Minibinder variants against an Actinoplanes DMP19 domain protein

The starting design was a 64-residue minibinder that lay with its third helix against the target, a DNA mimic protein DMP19 C-terminal domain-containing protein from Actinoplanes.

Target sequence: MNVIDAVWKRACGHQGGGVGDRHLSALLLVHGAMLNGGAGTAVVGFDPAELRAAVEACEYFGLNGLASLFREIPAAAASADDEERLNAAFQDMDPDGLMVPAAFEDRYAATPEDFDPVAKRRFGRGER

Starting binder sequence: MELNEKEQKIFDEIMEEVKKRGVKKPKDVLKVIREVMKKHNYQKDFNFFMEAFRAGIRYIREQQ

Predicted structure:
């Protein structure tokens, strides 16, 4: 498992204390709900603080369009028209789910010190 | 993230289905994950969803 995948897997478990780790965890949680079930799933799944953390995480990763969309998630609780509109906007913005993986990879490359070190696997294969 | 025994079975089923269908597009990885997690009544674990998605993307990249 390469370092990038290890950092992602750690963030899915909400491990890692760096500012990048914490933003990644907050972002993946809400983005995962959007990918899984859309705005209707996300609006019932999170407290306002969790949504705010995801918005801040979008901004950290340079995803300002996604941040704006996430600010509107609460509207889906009161309006089927808003839920449909947000789902359409999300699908248009991130049709294959790769927006966040790509932004994460770019941020990690730019500021790896924002993330906790990854322990290297000890190579029993060091003889290669 | 550490997967418990149930999660490991669901994860393995997702990866087998991705392979069996010959999935080549990320959106089809998402479709497989949704279907399998729903089958197991596990659709609310969004952290697991994202870990499975990363694994599925890695797999299809390595097939090219």
């Amino acid at each position: 498992m390469n370092v990038i995948d290890a950092v992602w897997k750690r963030a899915c478990g909400h491990q890692g204390g760096g500012v990048g780790d914490r933003h990644l965890s907050a972002l993946l949680l809400v983005h995962g709900a959007m990918l899984n079930g859309g705005a209707g799933t996300a609006v019932v799944g999170f407290d306002p603080a969790e949504l705010r953390a995801a918005v801040e995480a979008c901004e950290y990763f340079g995803l300002n369009g996604l941040a704006s969309l996430f600010r509107e998630i609460p509207a889906a609780a009161a309006s089927a028209d808003d839920e449909e509109r947000l789902n359409a906007a999300f699908q248009d913005m991130d049709p294959d789910g790769l927006m966040v993986p790509a932004a994460f990879e770019d941020r990690y490359a730019a500021t790896p010190e924002d993330f906790d070190p990854v322990a290297k696997r000890r190579f029993g294969r060091g003889e290669r | 993230m550490e997967l418990n025994e149930k999660e490991q079975k669901i994860f393995d089923e997702i990866m087998e289905e991705v392979k069996k269908r010959g999935v080549k597009k990320p959106k089809d990885v998402l479709k497989v994950i949704r279907e399998v997690m729903k089958k197991h009544n596990y659709q609310k674990d969004f952290n697991f969803f994202m870990e499975a998605f990363r694994a599925g993307i890695r797999y299809i990249r390595e097939q090219q």

All structures and binding effects were computed rather than measured, with mutants compared by a model's score for the interface.

Along helix 3, the binder's F46, F49, M50 and F53 covered a helical stretch of the target between L28 and N36, and M50 also reached target W8. Binder E51 formed a salt bridge with target K9, while the binder's R54, R58 and R61 faced the target's acidic D5 and E105. Helix 2, the loop after it and the binder's N-terminus supplied further contacts. Each mutant was made from, and compared with, the best design so far, called the incumbent.

1. M50V was far inferior to the starting design by the score. In helix 3, the methionine had rested against target W8, L28, G32 and L35, with a hydrogen bond from its backbone to W8. With valine, the binder could not be placed reliably. A short, β-branched side chain probably could not span these residues. The starting design remained the incumbent.

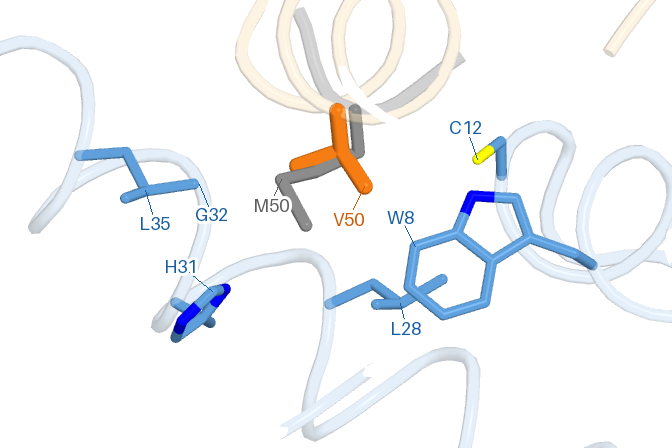
M50V beside target W8, L28, H31, G32 and L35, with the old side chain in gray, the new one in orange and target residues in blue. In every panel, a dashed line is a polar contact in that particular model; some don't hold up in repeat predictions, and the text doesn't count them.

2. With F53S, computed binding went down sharply, and the mutation was dropped. The helix 3 phenylalanine had covered target L35 and the loop residue G97, and the mutant had no well-defined docking. Serine is small and polar, so it likely left that hydrophobic surface uncovered.

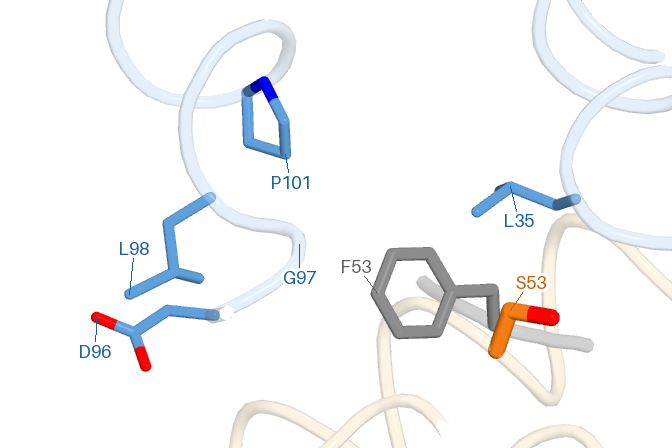
F53S with target L35, D96, G97, L98 and P101.

3. M50Q was computed to be strongly favorable and became the incumbent. Glutamine kept the backbone hydrogen bond to target W8 and the contacts with W8, L28 and G32. It gave up target L35 but added hydrogen bonds to target H31 and the backbone of L28. The gain plausibly came from an amide that could satisfy these polar groups while retaining much of methionine's reach.

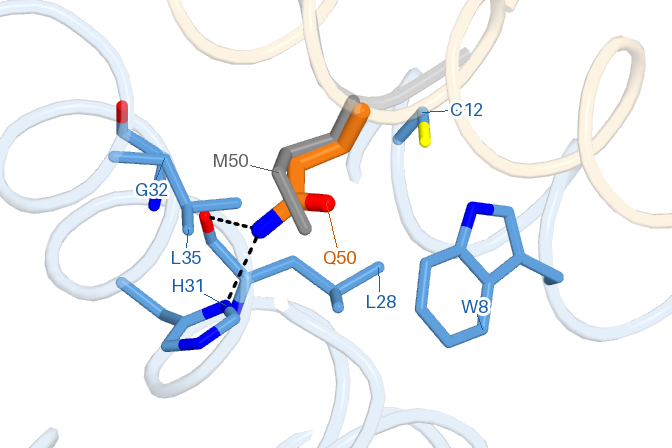
M50Q among target W8, L28, H31, G32 and L35.

4. Q50H was far inferior by the score, so glutamine stayed. Its hydrogen bonds to target H31 and L28 had been part of a defined interface, whereas the histidine mutant gave no trustworthy arrangement. Histidine can also form hydrogen bonds, but its rigid ring presumably could not reproduce the amide's geometry.

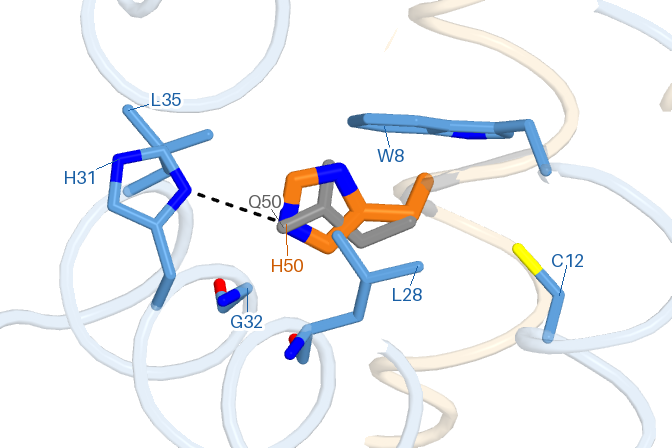
Q50H among target W8, L28, H31, G32 and L35.

5. F46D+F53P lowered computed binding greatly and was discarded. Binder F46 had lain against target G32, A33, N36, T41 and the target's own F46, while binder F53 had met target L35 and G97. The mutant's placement was uncertain. A charge on a largely nonpolar patch and a proline within helix 3 were both plausible causes, and their effects could not be separated.

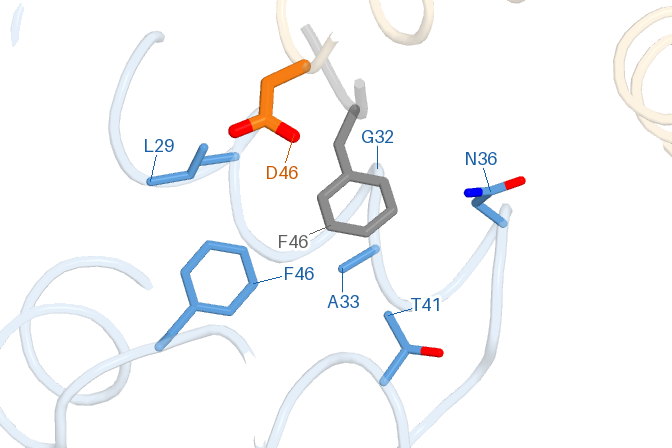
Binder mutation F46D with target L29, G32, A33, N36, T41 and F46.

6. R54G+R58I was computed to be strongly unfavorable, leaving the incumbent unchanged. In helix 3, R54 had formed salt bridges with target D5 and E105 and leaned on W8, which glycine only grazed. I58 touched target D5 but could not replace the salt bridge of R58. Binder R61 switched from target E105 to D5, and binder E51 lost its bridge to target K9. Poorer charge pairing probably contributed, as might glycine's tendency to loosen a helix.

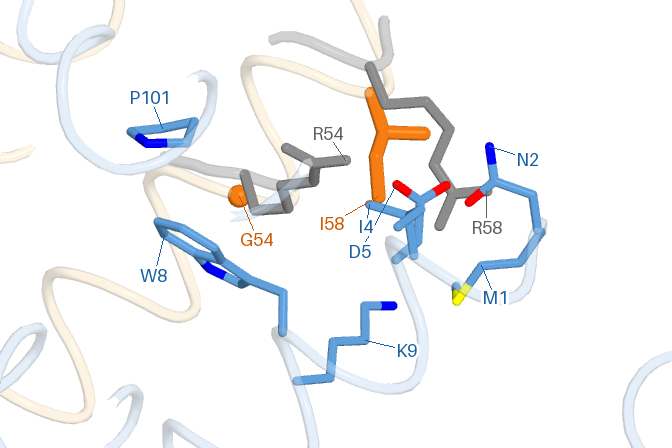
R54G+R58I with target N2, I4, D5, W8, K9 and P101.

7. For F46H+N47I, computed binding went down steeply, and neither mutation was kept. Early in helix 3, H46 retained target G32, A33 and N36 and hydrogen-bonded to N36, but lost target T41 and F46. I47 kept target C12 and exchanged a hydrogen bond to H14 for contacts with L28 and L29. Binder R58 also picked up target N2. The lost phenylalanine packing may have outweighed these additions, although neither mutation was tested alone.

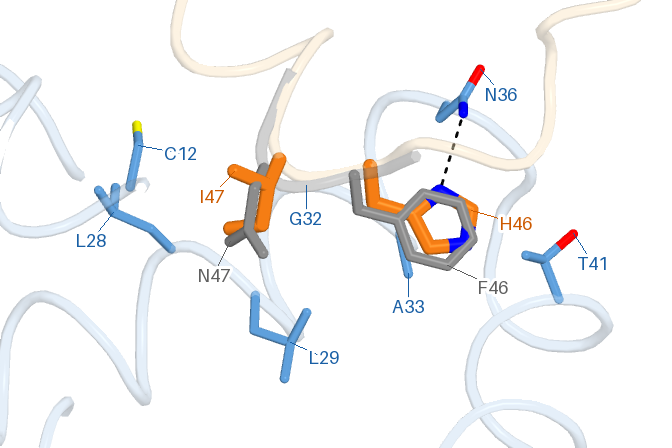
F46H+N47I with target C12, L28, L29, G32, A33, N36 and T41.

8. Q50Y+R58Y was far inferior to the incumbent by the score and was set aside. It removed both the amide that bonded to target H31 and L28 and a positive charge paired with target D5. No dependable complex emerged. Tyrosine may have been too bulky at position 50, but the change at 58 could also have mattered.

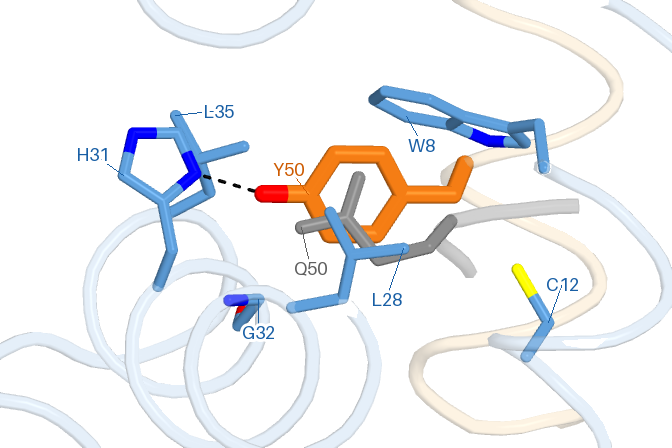
Q50Y among target W8, L28, H31, G32 and L35.

9. With I57L+R61K, computed binding went up, and both mutations were carried forward. Late in helix 3, L57 kept isoleucine's contact with target L98 and also reached P101. K61 had no consistent partner, whereas R61 had bridged to target E105. Binder R58 gained a contact with target N2. A better hydrophobic fit at 57 may have outweighed the lost salt bridge, though the credit belonged to the pair.

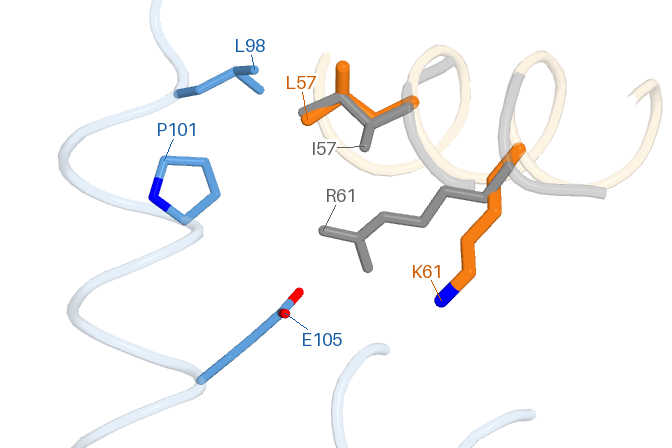
I57L+R61K with target L98, P101 and E105.

10. Q50M, a return to the starting residue, was computed to be unfavorable. Methionine regained target L35 but lost the hydrogen bonds to target H31 and the L28 backbone. Elsewhere, binder F46 gained target L29 and binder L30 lost target D96. The result again suggested that the polar bonds were worth more here than extra nonpolar contact, and Q50 was retained.

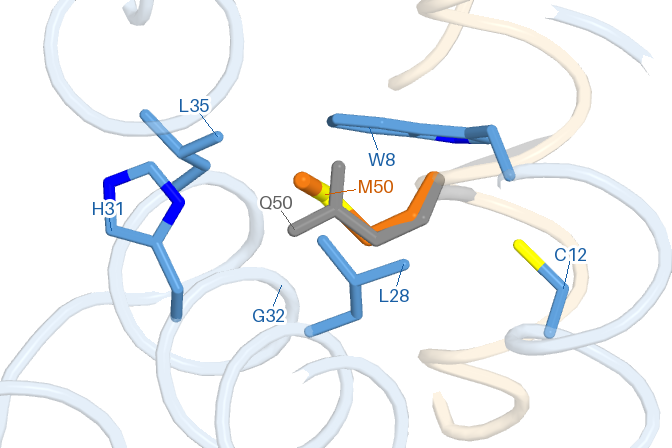
Q50M among target W8, L28, H31, G32 and L35.

11. F49M was inferior by the score and was not adopted. Methionine at this helix 3 position touched target L35 and N36, just as phenylalanine had. However, binder F53 lost target L35, and binder L30 lost target D96. The rigid ring may have supported the surrounding packing in a way that a flexible chain could not.

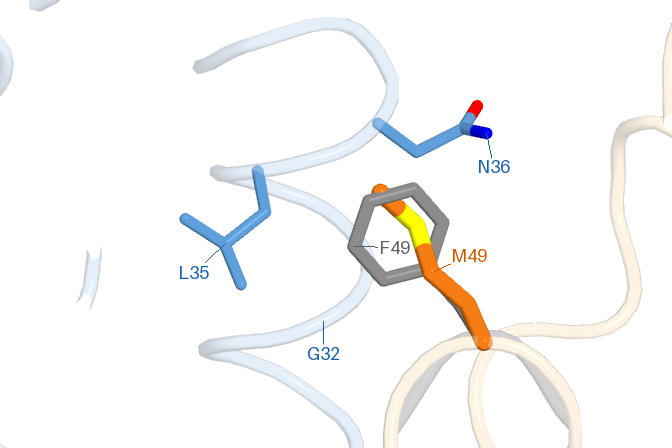
F49M with target G32, L35 and N36.

12. E51V was superior by the score and joined the incumbent. The glutamate in helix 3 had touched target K9 and C12, although by this stage it no longer showed its original salt bridge to K9. Valine kept both contacts, and binder M1 gained one with target G13. A small nonpolar group perhaps suited the cysteine and the lysine's hydrocarbon stem better than an unpaired charge did.

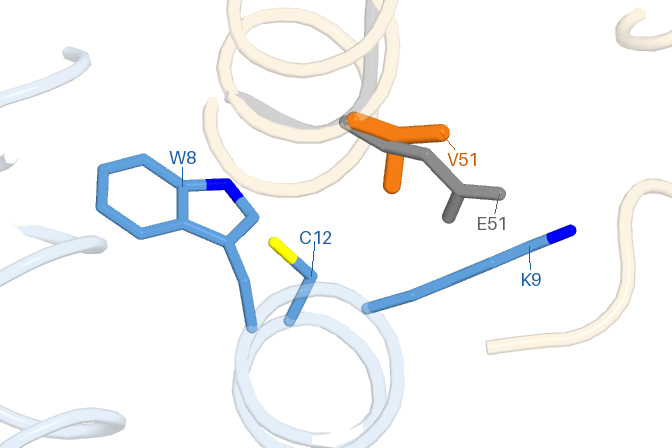
E51V with target W8, K9 and C12.

13. Q43D left computed binding essentially unchanged, so Q43 stayed. In the loop before helix 3, both residues hydrogen-bonded to target N36 through their backbone. That bond does not require a particular side chain, which probably explained the tolerance.

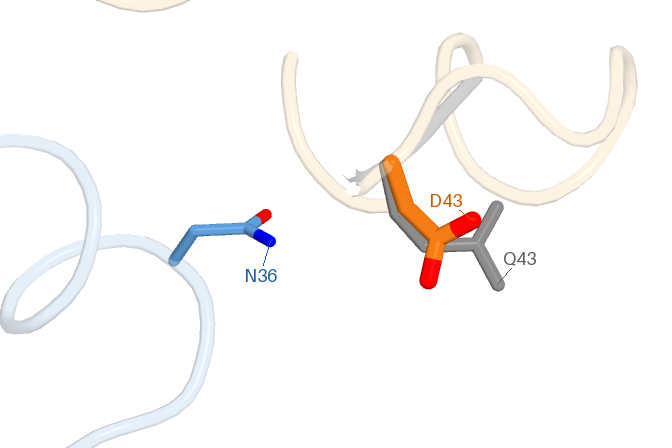
Q43D beside target N36.

14. F46A+Q50F was computed to be strongly unfavorable and was rejected. Binder F46 had spanned target L29, G32, A33, N36, T41 and F46, and binder Q50 had supplied the hydrogen bonds to target H31 and L28. The mutant could not be docked with any certainty. Alanine likely left the first site underfilled while phenylalanine crowded the second, but either change might have sufficed.

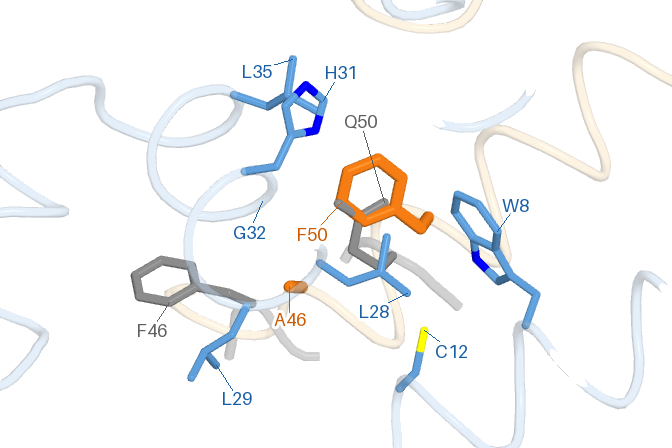
F46A+Q50F with target W8, L28, L29, H31, G32 and L35.

15. N47L was about level with the incumbent by the score and was not carried forward. Leucine lost asparagine's hydrogen bond to target H14 and instead nestled against target C12, H14, L28 and L29. Meanwhile, binder M1 lost its backbone hydrogen bond to target K9, binder V51 lost contact with that lysine, and binder F46 lost target N36. The gains and losses appeared to cancel.

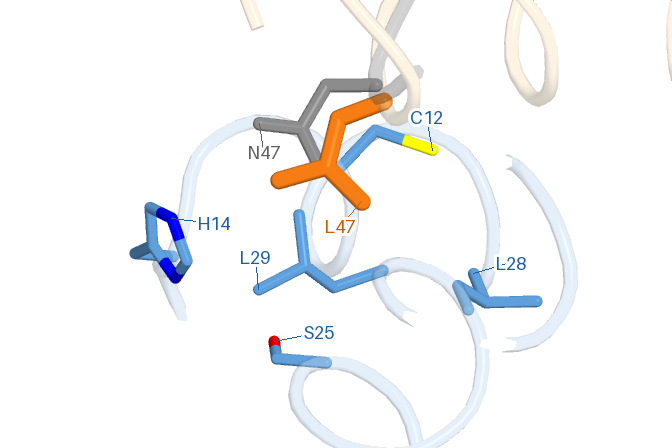
N47L with target C12, H14, S25, L28 and L29.

16. R34I was computed to be roughly neutral, and the incumbent stood. From helix 2, the arginine had hydrogen-bonded to the backbone of target L35, whereas isoleucine only brushed target L35 and N36. The bond apparently contributed little, perhaps because water could replace it.

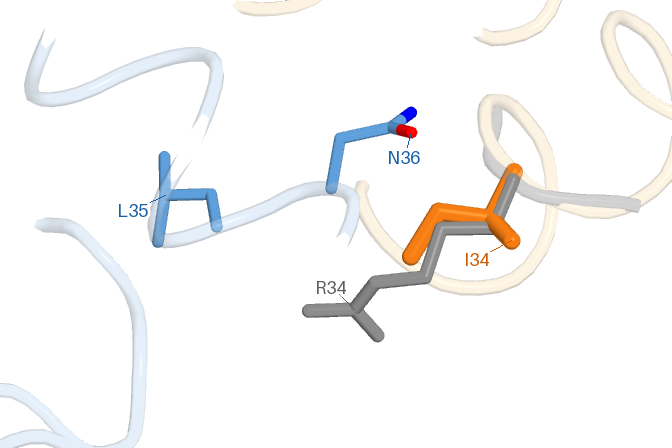
R34I with target L35 and N36.

The best design overall was mutant 12, which carried M50Q+E51V+I57L+R61K. It was far superior to the starting design by the score, and its interface was predicted with confidence.

Final binder sequence: MELNEKEQKIFDEIMEEVKKRGVKKPKDVLKVIREVMKKHNYQKDFNFFQVAFRAGLRYIKEQQ

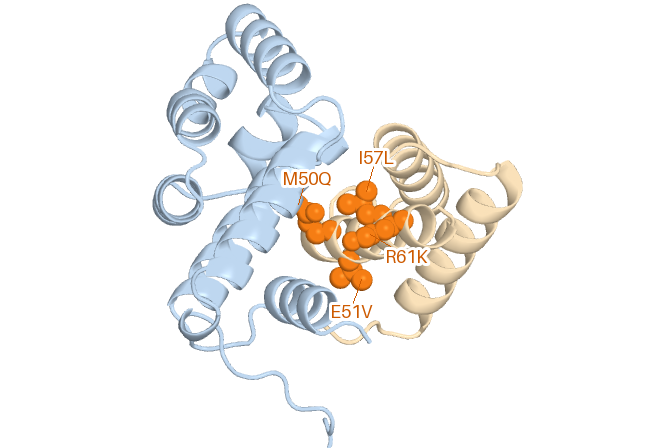
The final complex, with the target in pale blue, the binder in pale orange and side chains that differ from the start as orange spheres.

Against this target, the predictions favored a helix that combined hydrophobic cover with one well-placed amide. Binder position 50 did best with glutamine, which lay against target W8 and bonded to H31 and the L28 backbone. Methionine was a weaker alternative by the score, while valine, histidine and the double mutants containing tyrosine or phenylalanine there fared far worse. Around it, phenylalanine was preferred at binder positions 46, 49 and 53, over the target surface near G32, L35 and N36, although the evidence for 46 came only from paired mutations.

The predictions also favored valine at binder position 51, beside target K9 and C12, and leucine at 57, beside target L98 and P101, the latter tested only together with K61. Arginines at binder positions 54 and 58 appeared worth keeping opposite target D5 and E105, whereas the salt bridge from 61 could be given up. Binder positions 34, 43 and 47 tolerated the single substitutions tried. The changes to avoid, by these predictions, were shrinking the phenylalanines or making them polar, putting a ring or a short branched side chain at 50, and removing both R54 and R58. Glycine and proline within helix 3 were also suspect, though neither was tested alone.